# Tuning a nanobody against a bacterial antirestriction protein

Target, a bacterial antirestriction protein or one domain of it: MDRAHSSVNSLLEQAACIVRRSKETAGTLEPTESYKRGQIEELISFADSNGLWIDFNNLSVIYLDKGGENEVFYDGAATVYKLNNFEYAGDNLENFFIRITAHNKFFSNVPYQMIGFAYNSLHEFCAVLIQPHIKAEREATEDEITDYMQALGFEMDYLDEYHNDQYEVFDAVPNNVLYGIDGDLYFIDTQIRLKG

Starting nanobody (VHH): QVQLQESGGGLVQAGGSLRLSCAASGSISSFLTIGWYRQAPGKEREFVAGIILGTITTYADSVKGRFTISRDNDTVYLQMNSLKPEDTAVYYCAANREIVGFTESAMAYWGQGTQVTVSS

Backbone model:
Amino acid sequence: MDRAHSSVNSLLEQAACIVRRSKETAGTLEPTESYKRGQIEELISFADSNGLWIDFNNLSVIYLDKGGENEVFYDGAATVYKLNNFEYAGDNLENFFIRITAHNKFFSNVPYQMIGFAYNSLHEFCAVLIQPHIKAEREATEDEITDYMQALGFEMDYLDEYHNDQYEVFDAVPNNVLYGIDGDLYFIDTQIRLKG
Amino acid sequence: QVQLQESGGGLVQAGGSLRLSCAASGSISSFLTIGWYRQAPGKEREFVAGIILGTITTYADSVKGRFTISRDNDTVYLQMNSLKPEDTAVYYCAANREIVGFTESAMAYWGQGTQVTVSS
Repeated sequence: MDRAHSSVNSLLEQAACIVRRSKETAGTLEPTESYKRGQIEELISFADSNGLWIDFNNLSVIYLDKGGENEVFYDGAATVYKLNNFEYAGDNLENFFIRITAHNKFFSNVPYQMIGFAYNSLHEFCAVLIQPHIKAEREATEDEITDYMQALGFEMDYLDEYHNDQYEVFDAVPNNVLYGIDGDLYFIDTQIRLKG
Repeated sequence: QVQLQESGGGLVQAGGSLRLSCAASGSISSFLTIGWYRQAPGKEREFVAGIILGTITTYADSVKGRFTISRDNDTVYLQMNSLKPEDTAVYYCAANREIVGFTESAMAYWGQGTQVTVSS
């Protein structure tokens, strides 16, 4: 562990720690309750206290798309911005941070960097993530995805589902995987959880 | 060890301008978070302006519209326009190799400071 001149954890690690401690402080909830609201409140306080609000009016970006969890913008060059509303984290934002961390571990050629927080066009609180924009020839085929996942040490359960000793990967399908002009595969939107 | 060095401070009349520079003994491009701070006599050091990844900027309310932070590949700048006597302080450049917030404790590297004095 190298901590010589950077004793403070990255933003991603700091936010992950906040949501974990928020759950620990809240303790056991009733079955119909969720940790999410309290975790979001603590992340808002963190953003306020640390100057972590991203003002998209200061960025030269164009809207690309909105899915279930991400509102996506492009700077016209190298960077894709994703405003993630935590929709797929379920009841606990830890799931989001585990997913992003695991994505960066296995798909390091298209890594996420967390740069702060913002409200999206629907006024939902979001993490702001960036990824490199990938210059792609086409979508990857199912066989290319399977071969790539197996080379990473994952076993296929179903066509779009994979696991190893620690993780399960979902939605590894052609519309989420780009075949780059450099011949590499780029998994641009992964769903990953700890094995159960 | 990496050292940050500020330059460009000095004496200026109210309403005037100064441009501060921050350079690293290695390369400034290795730092993902860079900020300017200032400390007036008898006061705590305070955040002034910050830049993440060379493009994403934020400012303290007291300097918005008057100060501009920017970066080229080698140097971070603080352009200070419409200076007021209240801007008199020692200005510090600070940085972290990671994307972090702008609290003092988040900064891993600090310069020695450059004096800015704004006369009325």

Residues are numbered sequentially along each chain, without an antibody numbering scheme. All structures and binding verdicts here came from computation, and none was measured.

The site brought together three parts of the target: a loop and helix from Val8 to Gln14, a helix and loop around Asn50 to Ile54, and strands bearing Gln113, Ile115 and Ile130. The nanobody's third binding loop, CDR3, supplied most of the starting interface. Its Ile99 and Phe102 formed backbone-to-backbone hydrogen bonds with target Leu11 and Asn50, respectively, while Ile56 in CDR2 rested against target Ile54.

Each round mutated the incumbent, the best nanobody so far, and was judged against it.

## Round 1: Arg97Asn and Gly101Asp

In CDR3, Arg97 had no consistent partner on the target, while Gly101 grazed target Asn50 and Leu52. With both replaced, predicted binding was far weaker, and the incumbent stayed. The variant could not be placed reliably on the target. Aspartate may have crowded a spot suited to glycine, which has no side chain, but this pair could not separate the two mutations.

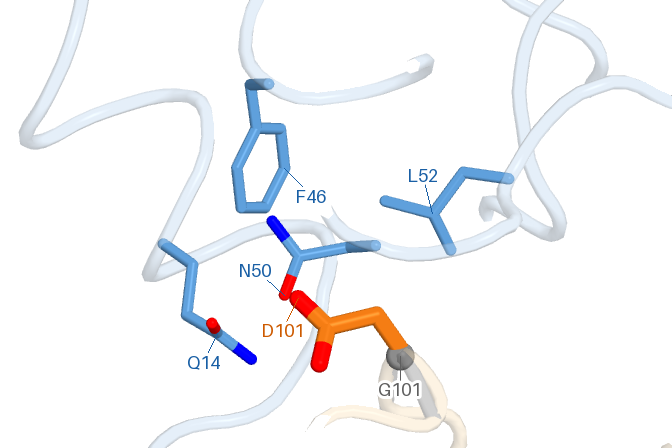
Gly101Asp overlaid on the earlier pose near target Gln14, Asn50 and Leu52, with the old residue gray, the new one orange and target residues blue. Only one of the repeated predictions is pictured each time, with dashes for its possible hydrogen bonds; the text follows the consensus of the predictions, so the two can differ.

## Round 2: Asn96Gly and Val100Thr

Both CDR3 residues faced target Val8, Asn96 loosely and Val100 closely. The pair was predicted to be tolerated, without a gain that would displace the incumbent. Thr100, similar in shape to valine, kept the Val8 contact and added a backbone hydrogen bond to target Gln14, while Gly96 had no stable partner. Contacts also appeared elsewhere with target Gly51 and Ile115, so a busier interface did not guarantee improvement.

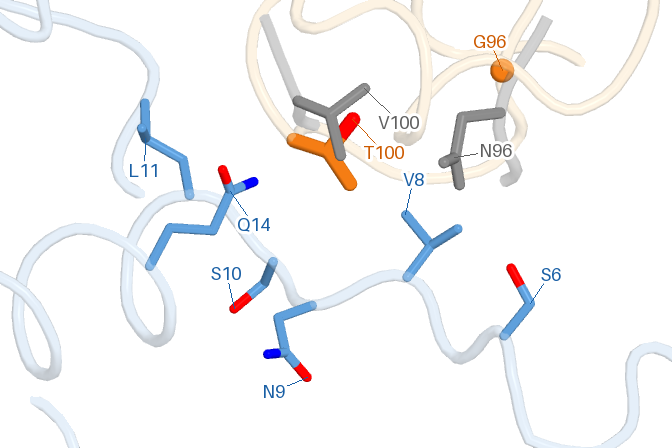
Val100Thr and Asn96Gly with target Val8, Ser10, Leu11 and Gln14.

## Round 3: Thr103Phe

Thr103 in CDR3 lay against target Asn50. Phenylalanine here was expected to hurt binding and was dropped. No dependable bound arrangement emerged, so the cause is uncertain, but a rigid aromatic ring may have been too bulky beside the target helix.

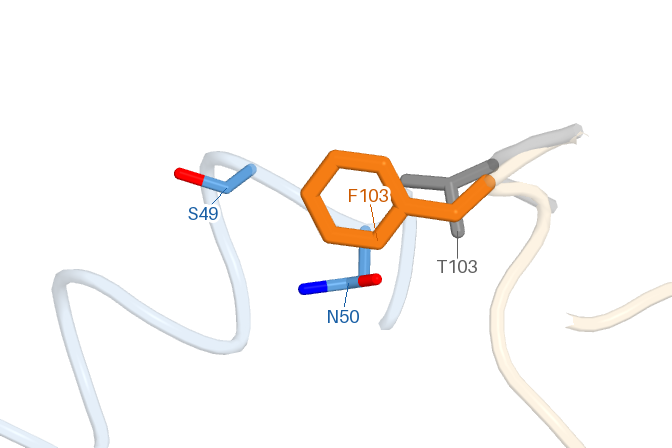
Thr103Phe overlaid on the earlier pose beside target Ser49 and Asn50.

## Round 4: Leu53Gly

The nanobody's Leu53, in CDR2, brushed target Gln113, Ile115 and Ile130. The glycine variant was inferior by the score and was set aside. Its position on the target was uncertain. Removing leucine may have uncovered a partly hydrophobic patch or made CDR2 too flexible.

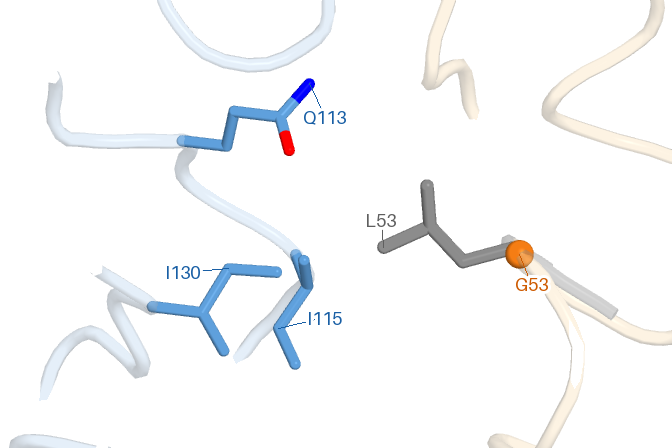
Leu53Gly near target Gln113, Ile115 and Ile130.

## Round 5: Gly101Gln

Gly101, lightly touching target Asn50 and Leu52, now changed alone. Glutamine was predicted to be severely damaging, and glycine remained. No trustworthy complex was obtained. Because glutamine is neutral, charge was not needed to cause trouble here; limited room or a backbone bend that favors glycine seemed likelier.

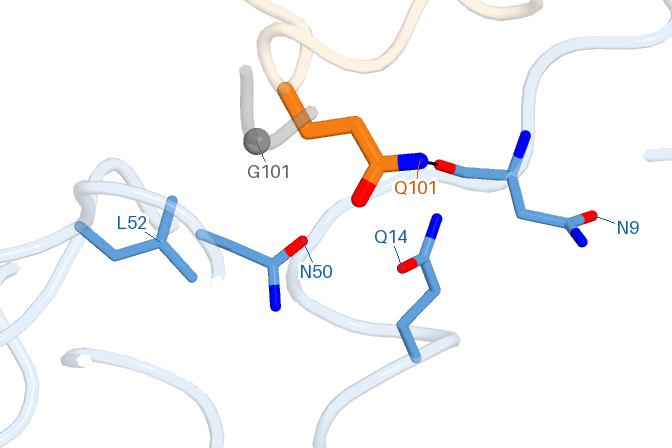
Gly101Gln among target Asn9, Gln14, Asn50 and Leu52.

## Round 6: Glu98Leu

Glu98 in CDR3 sat against target Ser10. With leucine, predicted binding was stronger, and this variant became the incumbent. Leu98 kept the Ser10 contact, and nanobody Ile56 gained one with target Ile115. Burying a charged group means stripping away its water, so leucine may have covered the same spot at lower cost.

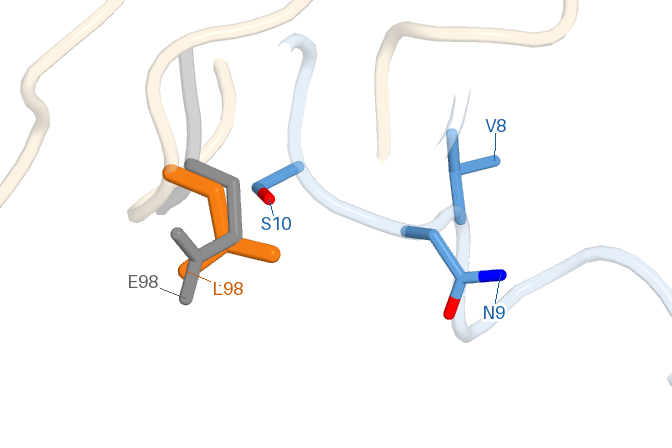
Glu98Leu beside target Val8, Asn9 and Ser10.

## Round 7: Thr58Ser and Tyr59Phe

In the nanobody's CDR2, Thr58 skimmed target Gly51 and Trp53, while Tyr59 made no lasting contact. The double mutant was expected to be a weaker binder and was not kept. It lacked a well-defined placement. Only a methyl and a hydroxyl had been removed, and either might have supported local packing or loop shape.

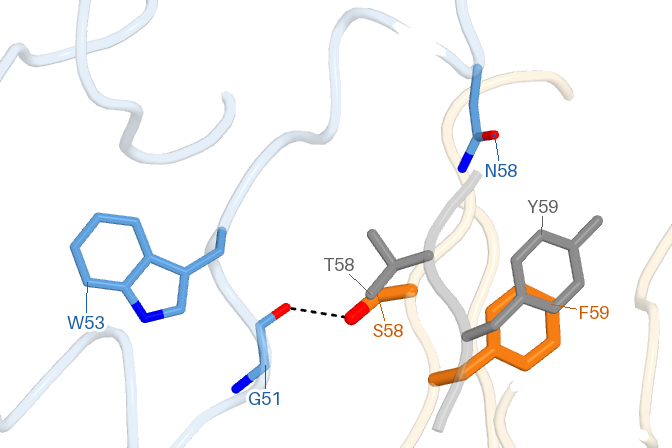
Thr58Ser and Tyr59Phe with target Gly51, Trp53 and Asn58.

## Round 8: Leu32Arg and Leu53Ile

Leu32 in CDR1 just reached target Gln113, which nanobody Leu53 also grazed along with target Ile115 and Ile130. This pair was far inferior by the score, leaving the incumbent in place. The prediction did not settle on a complex. A charge near the hydrophobic strand residues, or isoleucine's branching close to the backbone, could have been responsible.

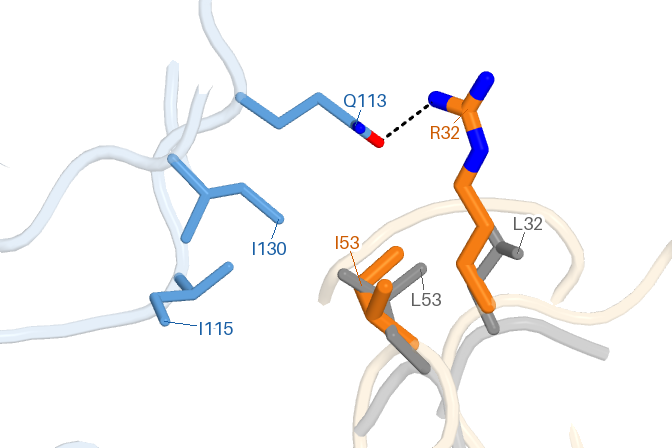
Leu53Ile and Leu32Arg near target Gln113, Ile115 and Ile130.

## Round 9: Leu98Lys and Gly101Leu

In CDR3, Leu98 rested on target Ser10, and Gly101 made glancing contact with target Gln14, Asn50 and Leu52. Predicted binding became much weaker, so both mutations were discarded. There was no reliable interface to inspect. The result fitted a need for glycine at 101, although restoring a charge at 98 may also have contributed.

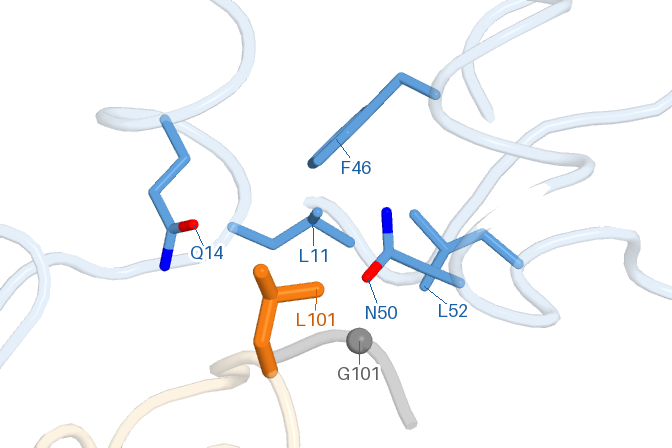
Gly101Leu among target Leu11, Gln14, Phe46, Asn50 and Leu52.

## Round 10: Leu53Tyr and Ala106Leu

Nanobody Leu53 lay loosely over the target strands, and Ala106 in CDR3 brushed target Val8. Enlarging both was predicted to be tolerated, and the incumbent held. Tyr53 met target Thr79 and Ile130, hydrogen-bonding to the former, while Leu106 pressed against target Val8 and Gln14. Nanobody Thr58 engaged target Gly51, but nanobody Thr103 lost its packing against target Asn50. The gains and losses may have cancelled out.

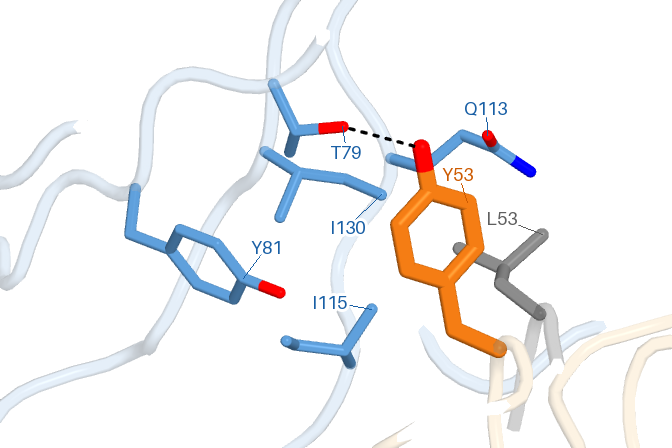
Leu53Tyr with target Thr79, Tyr81, Gln113, Ile115 and Ile130.

## Round 11: Phe102Leu

Phe102 in CDR3 shared a backbone hydrogen bond with target Asn50 and leaned on target Gly51. Leucine was predicted to be damaging and was not adopted. The variant's binding geometry was unresolved. Leucine has the same backbone groups, so the ring may have helped to position the loop in this incumbent.

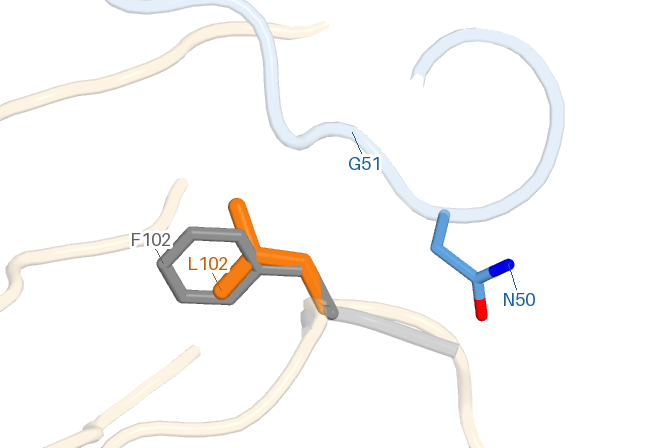
Phe102Leu beside target Asn50 and Gly51.

## Round 12: Ser105Gly and Ala106Asn

These CDR3 neighbors each had only marginal contact with target Val8. Together the mutations were predicted to be advantageous, and both entered the incumbent. Gly105 stayed peripheral, whereas Asn106 nestled against Val8 and hydrogen-bonded to target Gln14 and Asn50. Nanobody Thr58 also settled against target Gly51. An amide bridging two parts of the site was a plausible explanation, though glycine's flexibility could have mattered too.

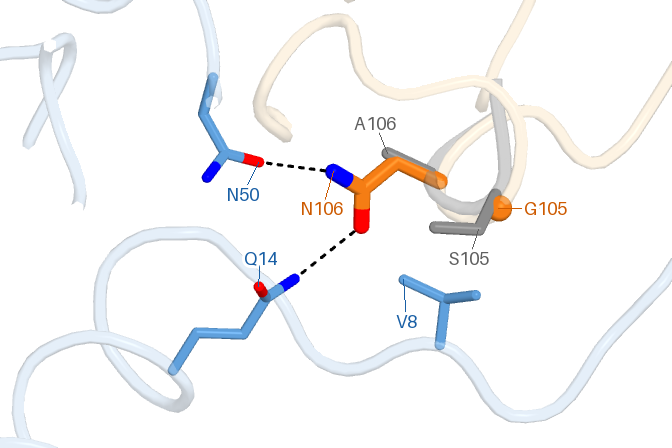
Ala106Asn and Ser105Gly with target Val8, Gln14 and Asn50.

## Round 13: Leu32Ile and Leu53Pro

Both nanobody leucines still skimmed target Gln113, with Leu53 also near target Ile115 and Ile130. The variant was expected to be a much weaker binder and was rejected. It could not be positioned with confidence. Proline restricts the backbone and may have distorted CDR2, although an effect of Ile32 could not be excluded.

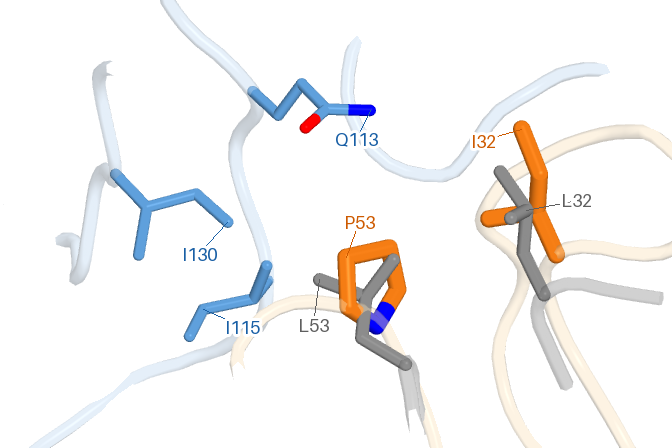
Leu53Pro and Leu32Ile near target Gln113, Ile115 and Ile130.

## Round 14: Gly101Lys

Nanobody Gly101 remained in light contact with target Asn50 and Leu52. Lysine alone was expected to hurt binding greatly, and the incumbent stood. No credible complex resulted. Acidic, neutral polar, hydrophobic and basic replacements had now all accompanied large losses, suggesting a constraint of space or backbone shape.

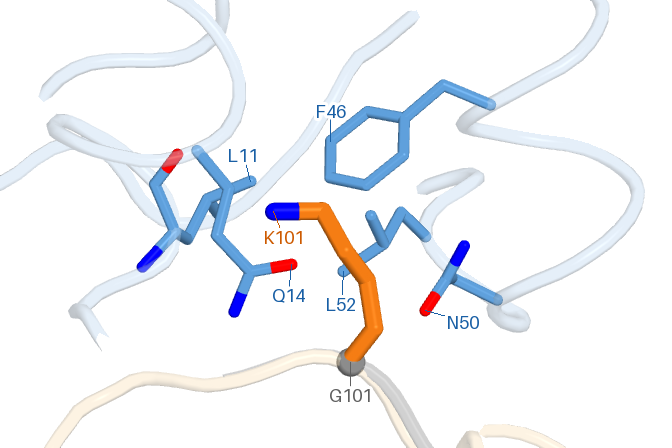
Gly101Lys overlaid on the earlier pose near target Leu11, Gln14, Asn50 and Leu52.

## Round 15: Phe102Leu

In the current incumbent, Phe102 retained its backbone bond to target Asn50 but no longer leaned on target Gly51. This time predicted binding was essentially unchanged, and phenylalanine stayed. Leu102 formed backbone bonds with both target residues. Elsewhere, nanobody Leu98 reached target Asn9, while nanobody Thr58 lost its packing against Gly51. The contrast with round 11 suggested that the ring mattered less once positions 105 and 106 had changed.

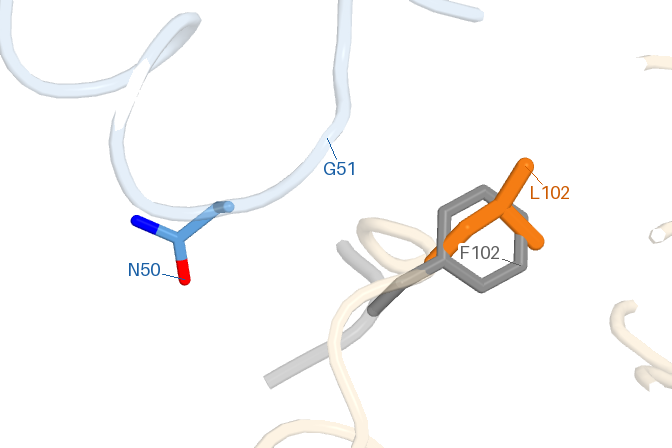
Phe102Leu with target Asn50 and Gly51.

## Round 16: Asn106Trp and Tyr109His

In CDR3, Asn106 touched target Val8 and hydrogen-bonded to target Gln14 and Asn50, while Tyr109 lay against target His5 and hydrogen-bonded to it. Replacing both was predicted to be highly damaging, and neither mutation survived. The resulting placement was unreliable. Tryptophan may have been too large and broken the polar bridge, and the shorter histidine may have lost tyrosine's contacts.

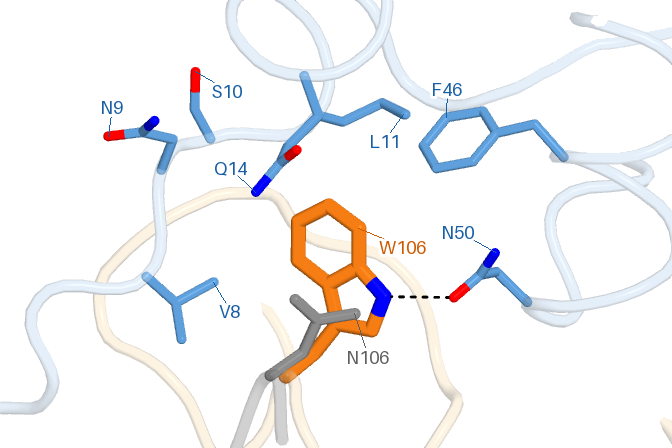
Asn106Trp among target Val8, Leu11, Gln14, Phe46 and Asn50.

## Round 17: Asn96Met and Thr103Ile

In CDR3, Asn96 grazed target Val8, while Thr103 sat against target Asn50 and hydrogen-bonded to it. The pair was superior by the score and became the incumbent. Met96 made fuller contact with Val8, and Ile103 stayed against Asn50 without the hydrogen bond. Methionine probably suited the hydrophobic valine, and isoleucine, unlike phenylalanine, preserved threonine's branched shape. Neither mutation was tested alone.

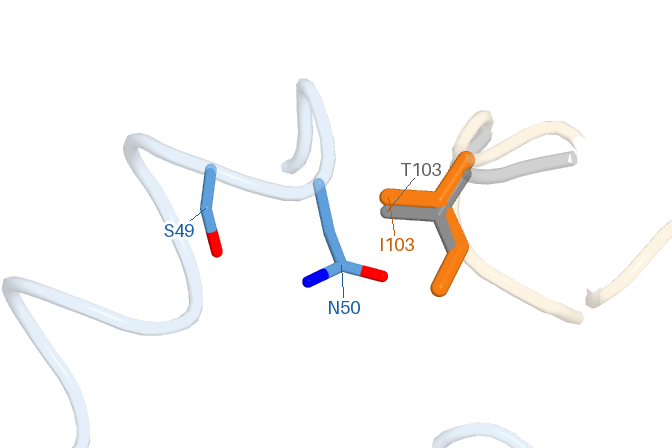
Thr103Ile beside target Ser49 and Asn50.

## The resulting nanobody

The best design came from round 17 and carried Asn96Met, Glu98Leu, Thr103Ile, Ser105Gly and Ala106Asn. Its predicted binding was far stronger than that of the starting nanobody, and its interface was modelled with confidence.

Final sequence: QVQLQESGGGLVQAGGSLRLSCAASGSISSFLTIGWYRQAPGKEREFVAGIILGTITTYADSVKGRFTISRDNDTVYLQMNSLKPEDTAVYYCAAMRLIVGFIEGNMAYWGQGTQVTVSS

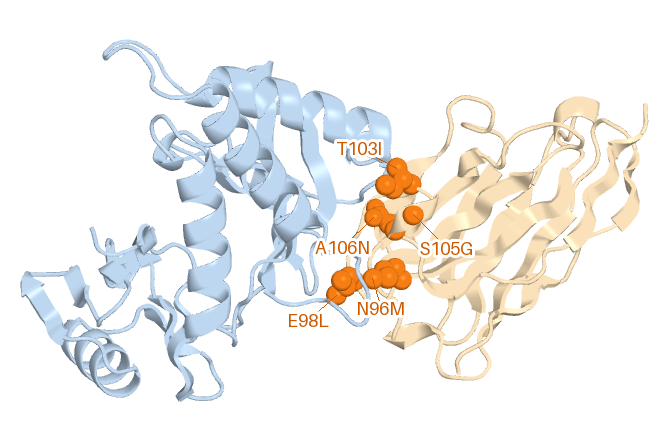
The whole final complex, with the target pale blue, the nanobody pale orange and side chains that differ from the start as orange spheres.

## What this target wants from a binder

The predictions favored a CDR3 anchored by backbone hydrogen bonds from Ile99 to target Leu11 and from Phe102 to target Asn50. Hydrophobic side chains surrounded these anchors: Met96 on target Val8, Leu98 on target Asn9 and Ser10, Ile99 on target Leu11, Gln113 and Ile115, and Ile103 on target Asn50. A compact polar residue suited nanobody position 106, where asparagine ended up touching target Val8 and bonding to target Gln14. From CDR2, Ile56 covered target Ile54 and Ile115, and Thr58 met target Gly51. The preferences at 96, 103, 105 and 106 rested on paired gains, and positions 56 and 99 were never varied.

Above all, the predictions favored keeping glycine at nanobody position 101. They also favored a substantial side chain at 53, leucine or possibly tyrosine, and phenylalanine as the safer choice at 102. They argued against glycine at 53 and phenylalanine at 103. More tentatively, since these mutations came in pairs, they argued against proline or isoleucine at 53, lysine at 98, tryptophan at 106, and disturbing the nanobody's Leu32, Thr58, Tyr59 or Tyr109.